Nanobody recognition of a helical surface on asl1434

A methionine, its flexible hydrophobic side chain set among charged and small nonpolar neighbours, marks a helical surface of the UPF0437 protein asl1434 from Nostoc sp. This surface is the target for a nanobody (VHH). All structures and effects on binding described here come from a predictive model, so they are presumably sensible estimates but are not measurements.

Target sequence: MQVEETSIEEIQTKIKRLNSKAGQMKMDLHDLAEGLPTDYTQLMDVAAATYEIYRQLDELKQELKKLENAK

Starting nanobody: QVQLQESGGGLVQPGGSLRLSCAASGFKLQYANVSWVRQAPGEGREWVSGISFDGSYTDYADSVKGRFTIARDNVKNTLYLLMDSLKSDDTAVYYCAKGKYVSPDFSLYEFDSWGQGTQVTVSS

Predicted complex (target, then binder):
């Protein structure tokens, strides 16, 4: 019970950090797009990094919802 | 277009320290997982250390934990390996490698670009 409450707080903290990173990745992707064709060779790297941040965020939000519903 | 250039290797006595550098071009370190991999004479390549694209995760092979530190400078686009307490077993060519994937759930050992390597020799 106490371990589950600590896990919820840890997940919420990770979500806050990932939301901040996601905002930065949105800006990086926007800036890259506005600068095209300059640095077009970075498109795949920036897109993959952005995707990974959102993938992790979705997993944590689903985990958090499961833990909160089990209470 | 993707290029990785290692430097900083050399001859050092046991217990000594070295700092390896890897200058990257054609991509930015902040968007890729990058690793150090070494190859000793007559052996296969051994992953040494890696750092994730966002810097949130670093890892080390058990053989170097506590002695080696991976670091990077996104402004200079340069990866570092700080090696302390060097042993004869650390003698190898050290390579900088760009990861094929950025997911933490895939192997850090899948790489799509490599440097030329820099020799580290630890002997008395």
């Amino acid at each position: 019970m106490q371990v589950e409450e600590t896990s919820i707080e840890e997940i919420q903290t990770k979500i806050k950090r990932l939301n901040s990173k996601a905002g930065q990745m949105k800006m990086d992707l926007h800036d890259l797009a506005e600068g095209l064709p300059t640095d077009y060779t970075q498109l795949m790297d920036v897109a993959a990094a952005t995707y990974e941040i959102y993938r992790q965020l979705d997993e944590l939000k689903q985990e958090l919802k499961k833990l909160e519903n089990a209470k | 277009q993707v290029q990785l250039q290692e430097s900083g290797g050399g001859l050092v006595q046991p217990g000594g320290s070295l700092r390896l550098s890897c200058a990257a071009s054609g991509f930015k370190l902040q968007y890729a997982n990058v690793s150090w991999v070494r190859q000793a004479p007559g052996e296969g390549r051994e992953w040494v250390s890696g750092i994730s694209f966002d810097g949130s995760y670093t890892d080390y092979a058990d053989s170097v934990k506590g002695r080696f530190t991976i670091a990077r400078d996104n402004v200079k686009n340069t990866l570092y390996l700080l090696m302390d307490s060097l042993k004869s077993d650390d003698t190898a060519v050290y390579y900088c490698a760009k990861g094929k994937y950025v997911s933490p759930d895939f192997s850090l050992y899948e790489f799509d670009s490599w440097g030329q390597g820099t020799q580290v020799t630890v002997s008395s």

Residues are numbered sequentially along each chain, not by an antibody scheme. In the nanobody's first binding loop, CDR1, Tyr31 lies against the target's Met25, Asp28, Asp45 and Val46 and hydrogen-bonds to Asp28, while Lys28 rests on target Gln42. In CDR2, Phe53 covers target Ala49, Glu52 and Ile53, and Asp54 forms a salt bridge with target Lys21. In CDR3, Lys98 pairs with target Asp45, and Val102 sits against target Ala48 and Glu52. Each design is made from, and compared with, the best one so far, called the template.

1. Mutating Ser56 to Asp in CDR2 gives a better predicted binder. The serine only grazes target Lys21, whereas the aspartate forms salt bridges with target Arg17 and Lys21. These basic residues lie a helical turn apart, and a carboxylate placed between them probably accounts for the gain, even though binder Lys28 leaves target Gln42. This design becomes the template.

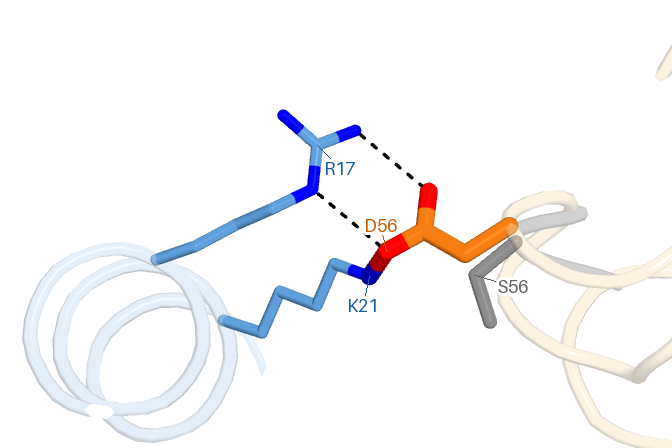
Ser56 to Asp, with the old side chain in gray, the new one in orange, and target Arg17 and Lys21 in blue. Each close-up shows one of several predicted models, with close polar atoms joined by dashes; the text follows the consensus of the predictions, so the two can differ.

2. With Asp56 to Ser and Thr58 to Ile, both in CDR2, predicted binding is weaker. The nanobody can no longer be placed reliably on the target. Thr58 has no stable contact in the template, so suspicion falls on losing the aspartate's bridges to target Arg17 and Lys21. That cannot be the whole explanation, because the starting nanobody docks with serine here. The template is retained.

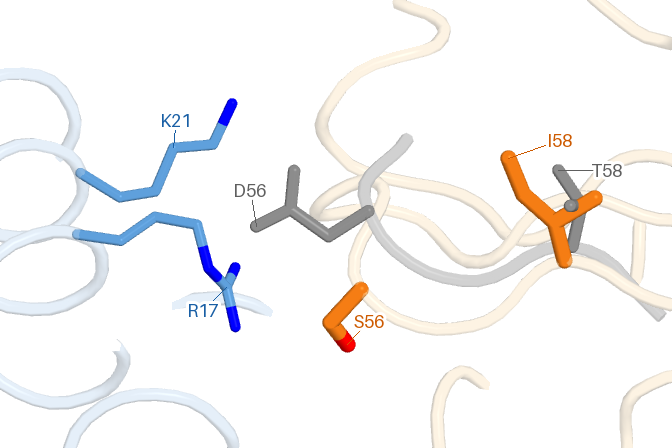
Asp56 to Ser and Thr58 to Ile, shown with target Arg17 and Lys21.

3. Gln30 to Arg in CDR1 leaves predicted binding about the same. The glutamine has no lasting partner, while the longer, positive arginine reaches target Asp28. Elsewhere, binder Asp54 gains a backbone hydrogen bond with target Lys21, and binder Tyr57 a hydrogen bond with target Lys14, but binder Asp56 loses its bridge to target Arg17. The gains and the loss may cancel, and the mutation is not adopted.

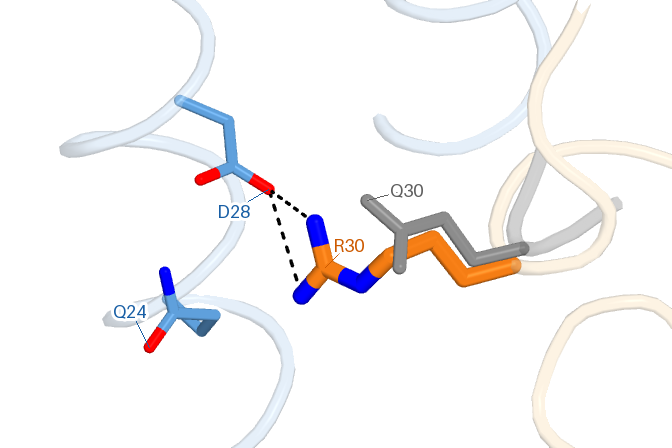
Gln30 to Arg, shown with target Gln24 and Asp28.

4. A design combining Gln30 to Arg with Tyr101 to Thr and Pro104 to Thr in CDR3 is computed to be roughly neutral. This time Arg30 merely brushes target Asp28. Position 101 has no settled contact before or after, and Thr104 gives up the proline's faint contacts with target Glu52, Arg55 and Gln56. Binder Asp56 again parts from target Arg17, without an evident net cost. The template is unchanged.

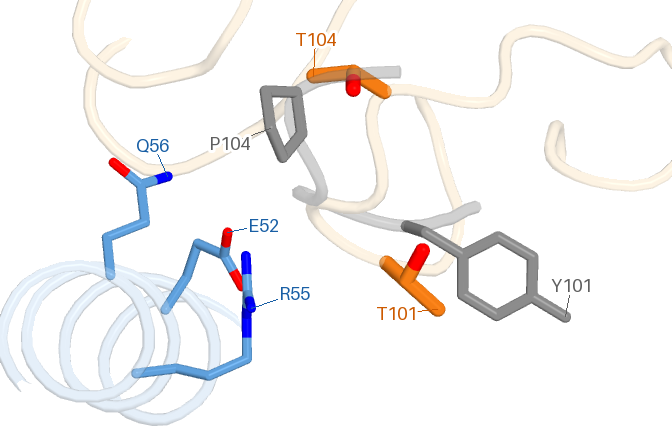
Pro104 to Thr and Tyr101 to Thr, shown with target Glu52, Arg55 and Gln56.

5. The design carrying Tyr31 to Asn in CDR1 and Asp56 to Tyr in CDR2 is expected to be a weaker binder. No dependable bound arrangement emerges. In the template, Tyr31 spreads over target Met25, Asp28, Asp45, Val46 and Ala49 and hydrogen-bonds to Asp28. Asparagine is probably too small and polar to fill that role, and tyrosine at 56 has no charge to offer target Arg17 and Lys21. Either mutation could be responsible, and neither is kept.

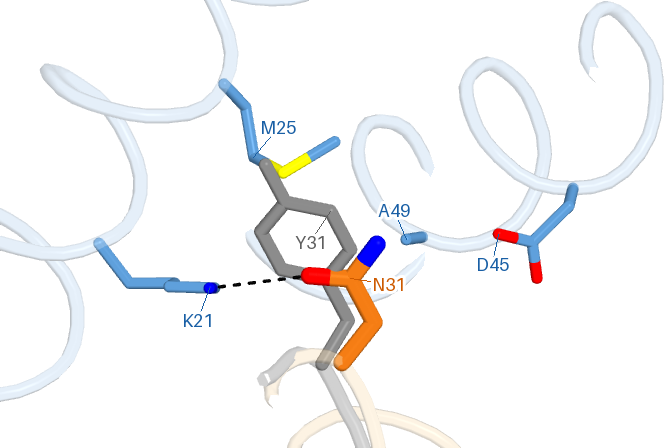
Tyr31 to Asn, with the old binder laid onto the new pose and target Lys21, Met25, Asp45 and Ala49 drawn.

6. Gly99 to Met, Ser103 to Gly and Leu108 to Gly, all in CDR3, make little difference to predicted binding. Positions 99 and 108 do not engage the target in either form, and position 103 stays in marginal contact with target Glu52. Binder Lys28 regains target Gln42, but binder Phe53 and Asp54 lose their packing against target Glu52 and Lys21 respectively, and binder Asp56 loses target Arg17. The interface seems to shift without improving, and the template stands.

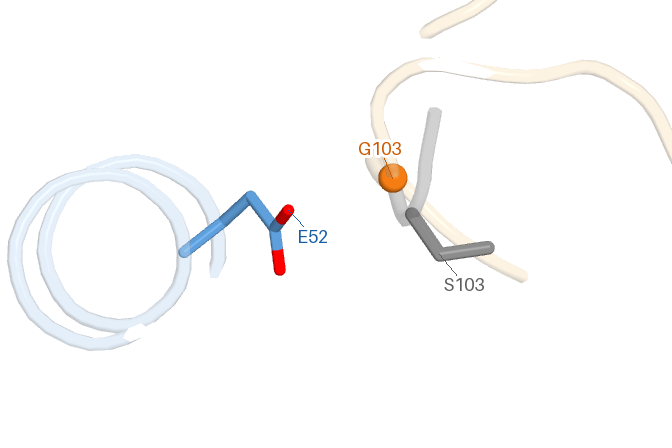
Ser103 to Gly, shown with target Glu52.

7. Pairing Thr58 to Ile in CDR2 with Gly99 to Met in CDR3 is computed to be slightly favorable. Neither position holds a persistent contact with the target, before or after, so the contacts do not explain the gain. Both mutations enter the template.

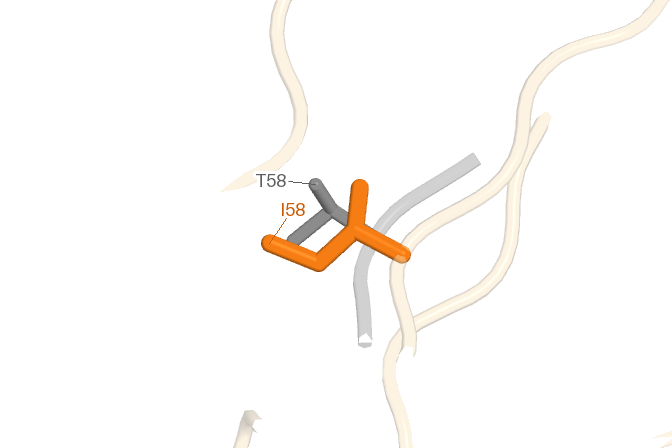
Thr58 to Ile, with no target residue close enough to be drawn.

8. Asp56 to Gly yields a poorer predicted binder. The salt bridges with target Arg17 and Lys21 give way to a glancing contact with Lys21. Binder Asp54 picks up a backbone hydrogen bond to that lysine, which apparently cannot replace the missing charge. The template keeps its aspartate.

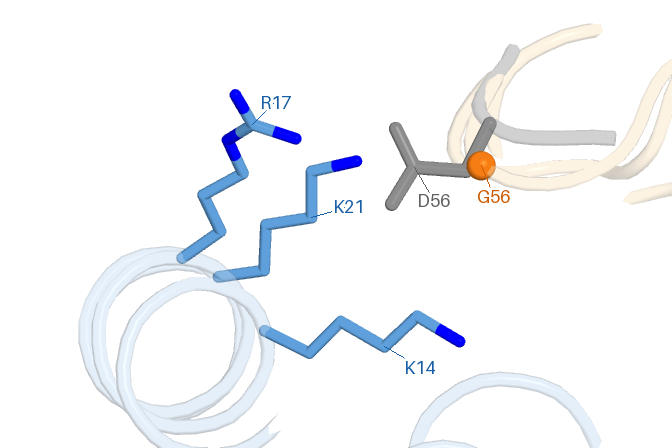
Asp56 to Gly, shown with target Lys14, Arg17 and Lys21.

9. After Phe53 to Ile and Tyr57 to Gln in CDR2, together with Pro104 to Tyr in CDR3, predicted binding is much weaker. The nanobody's placement becomes uncertain, so only the old contacts offer clues. Phe53 lays a flat ring over target Ala49, Glu52 and Ile53, which branched isoleucine may cover poorly. Tyr57 hydrogen-bonds to target Lys14, perhaps beyond the reach of glutamine. Pro104 skims target Glu52, Arg55 and Gln56, where tyrosine might be too bulky. These effects cannot be separated, and all three mutations are dropped.

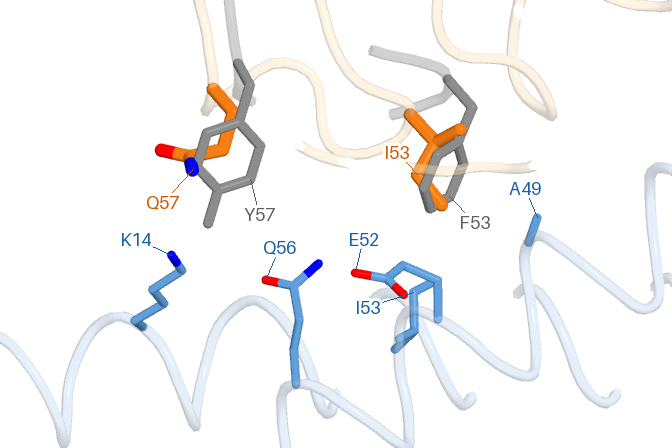
Phe53 to Ile and Tyr57 to Gln, shown with target Lys14, Ala49, Glu52, Ile53 and Gln56.

10. The design with Gln30 to Arg, Ser103 to Gly and Pro104 to Thr is expected to be a stronger binder. Arg30 adds a salt bridge to target Asp28, and this time binder Asp56 keeps hold of target Arg17. Like the residues they replace, Gly103 lightly meets target Glu52, and Thr104 skirts target Glu52, Arg55 and Gln56. Adding an ion pair without sacrificing another is a plausible reason for the gain. However, each mutation has already appeared in a neutral design, so none earns the credit alone. All three are carried forward.

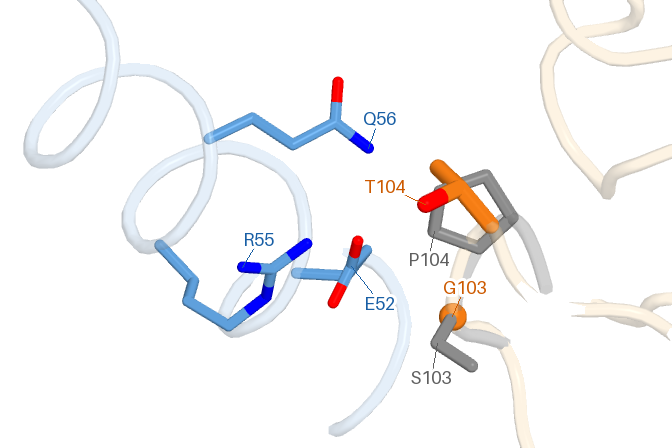
Pro104 to Thr and Ser103 to Gly, shown with target Glu52, Arg55 and Gln56.

11. Asp56 to Ala and Tyr57 to Ser in CDR2, with Lys100 to Ala in CDR3, are together computed to be unfavorable. Ala56 remains just within reach of target Arg17 and Lys21 but cannot form salt bridges. The short Ser57 loses the hydrogen bond that Tyr57 makes in this template with target Gln56. Position 100 has no regular partner either way, so the CDR2 losses are the likelier cause. The design is set aside.

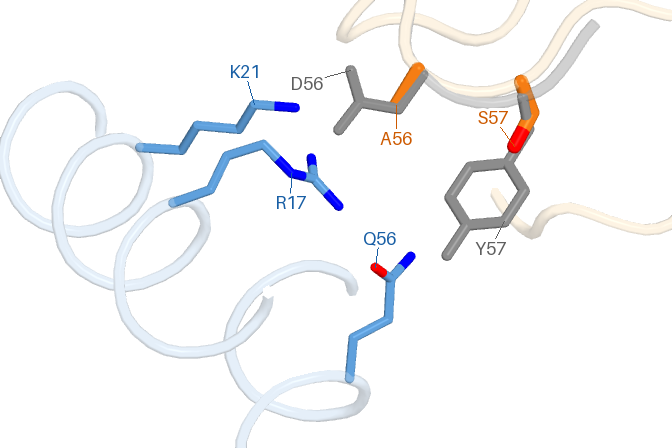
Asp56 to Ala and Tyr57 to Ser, shown with target Arg17, Lys21 and Gln56.

12. Asp56 to Ala on its own gives a poorer predicted binder. The bridges to target Arg17 and Lys21 disappear, leaving a slight touch on Lys21. Serine, glycine and alanine each fall short of aspartate, which suggests that this position needs negative charge and that small size is not enough. Asp56 stays.

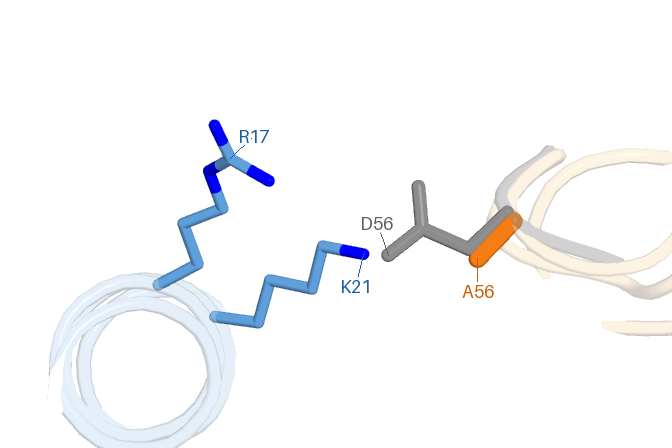
Asp56 to Ala, shown with target Arg17 and Lys21.

13. With Phe106 to Val in CDR3, predicted binding is slightly stronger. Neither side chain makes sustained contact with the target. Binder Tyr31 now settles against target Ala49 and binder Thr104 against target Gln56, while binder Val102 draws away from target Glu52. Any benefit is presumably indirect, perhaps through a small adjustment of the loop. The mutation joins the template.

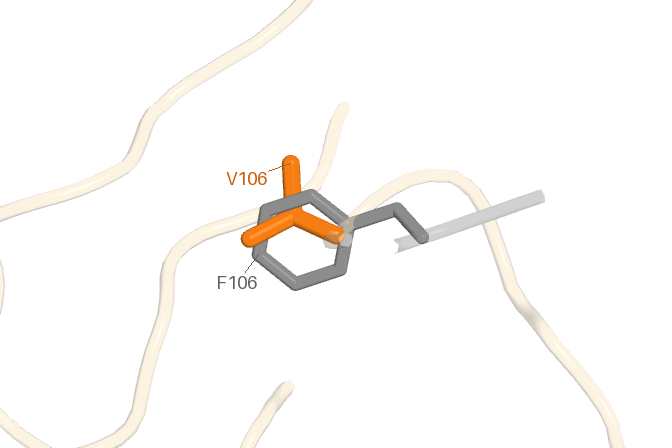
Phe106 to Val, with no target residue near enough to be drawn.

14. Mutating Asp54 to Tyr in CDR2 is computed to be strongly unfavorable. The aspartate both lies against target Lys21 and pairs with its charge, whereas the tyrosine design finds no convincing position on the target. Lost charge, added bulk or both may be the cause. The template keeps Asp54.

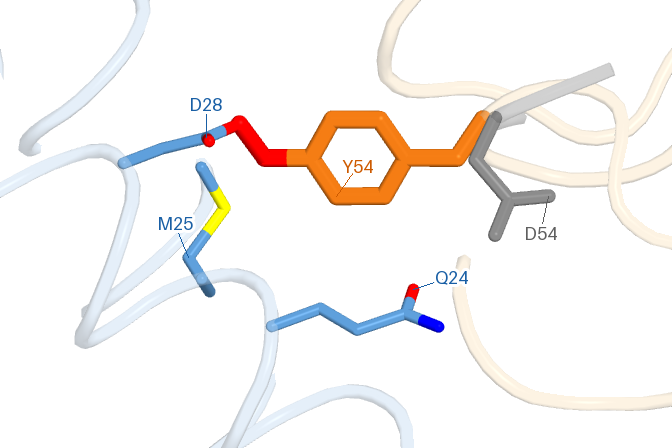
Asp54 to Tyr, with the old binder laid onto the new pose and target Gln24, Met25 and Asp28 drawn.

The best design overall is design 13, which carries Gln30 to Arg, Ser56 to Asp, Thr58 to Ile, Gly99 to Met, Ser103 to Gly, Pro104 to Thr and Phe106 to Val. It is a far better predicted binder than the starting nanobody, although its interface is modelled with only moderate confidence.

Final nanobody: QVQLQESGGGLVQPGGSLRLSCAASGFKLRYANVSWVRQAPGEGREWVSGISFDGDYIDYADSVKGRFTIARDNVKNTLYLLMDSLKSDDTAVYYCAKMKYVGTDVSLYEFDSWGQGTQVTVSS

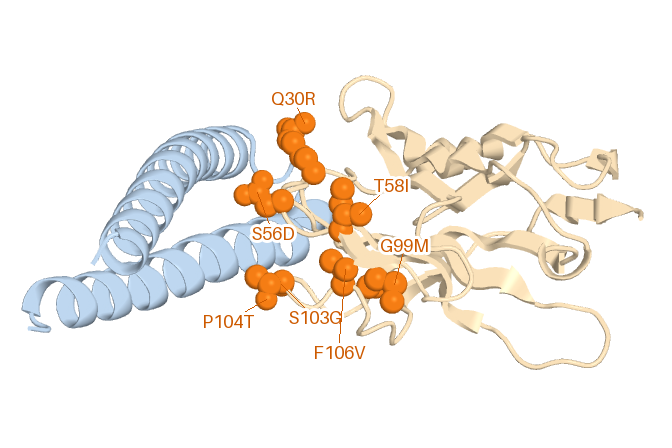
The whole final complex, with the target in pale blue, the binder in pale orange, and side chains that differ from the start as orange spheres.

The predictions favor a binder that covers this target's nonpolar patches and matches the charges around them. The clearest preference is for short acidic side chains in CDR2, with Asp54 facing target Lys21 and Asp56 facing target Arg17 and Lys21. Aromatic rings supply the main packing, binder Tyr31 on target Met25 and Val46 and binder Phe53 on target Ala49 and Ile53, though neither is mutated in isolation.

Basic side chains complement the target's acids. Binder Lys98, never varied, pairs with target Asp45, and binder Arg30 pairs with target Asp28, appearing helpful only in combination. Compact Val102 and Thr104 extend the binder's contact to target Ala48 and Gln56, while mutations confined to positions without target contacts bring slight predicted gains at most. The changes to avoid, on these predictions, are an uncharged residue at binder position 56, a bulky neutral one at 54 and, less certainly, loss of the rings at 31, 53 and 57.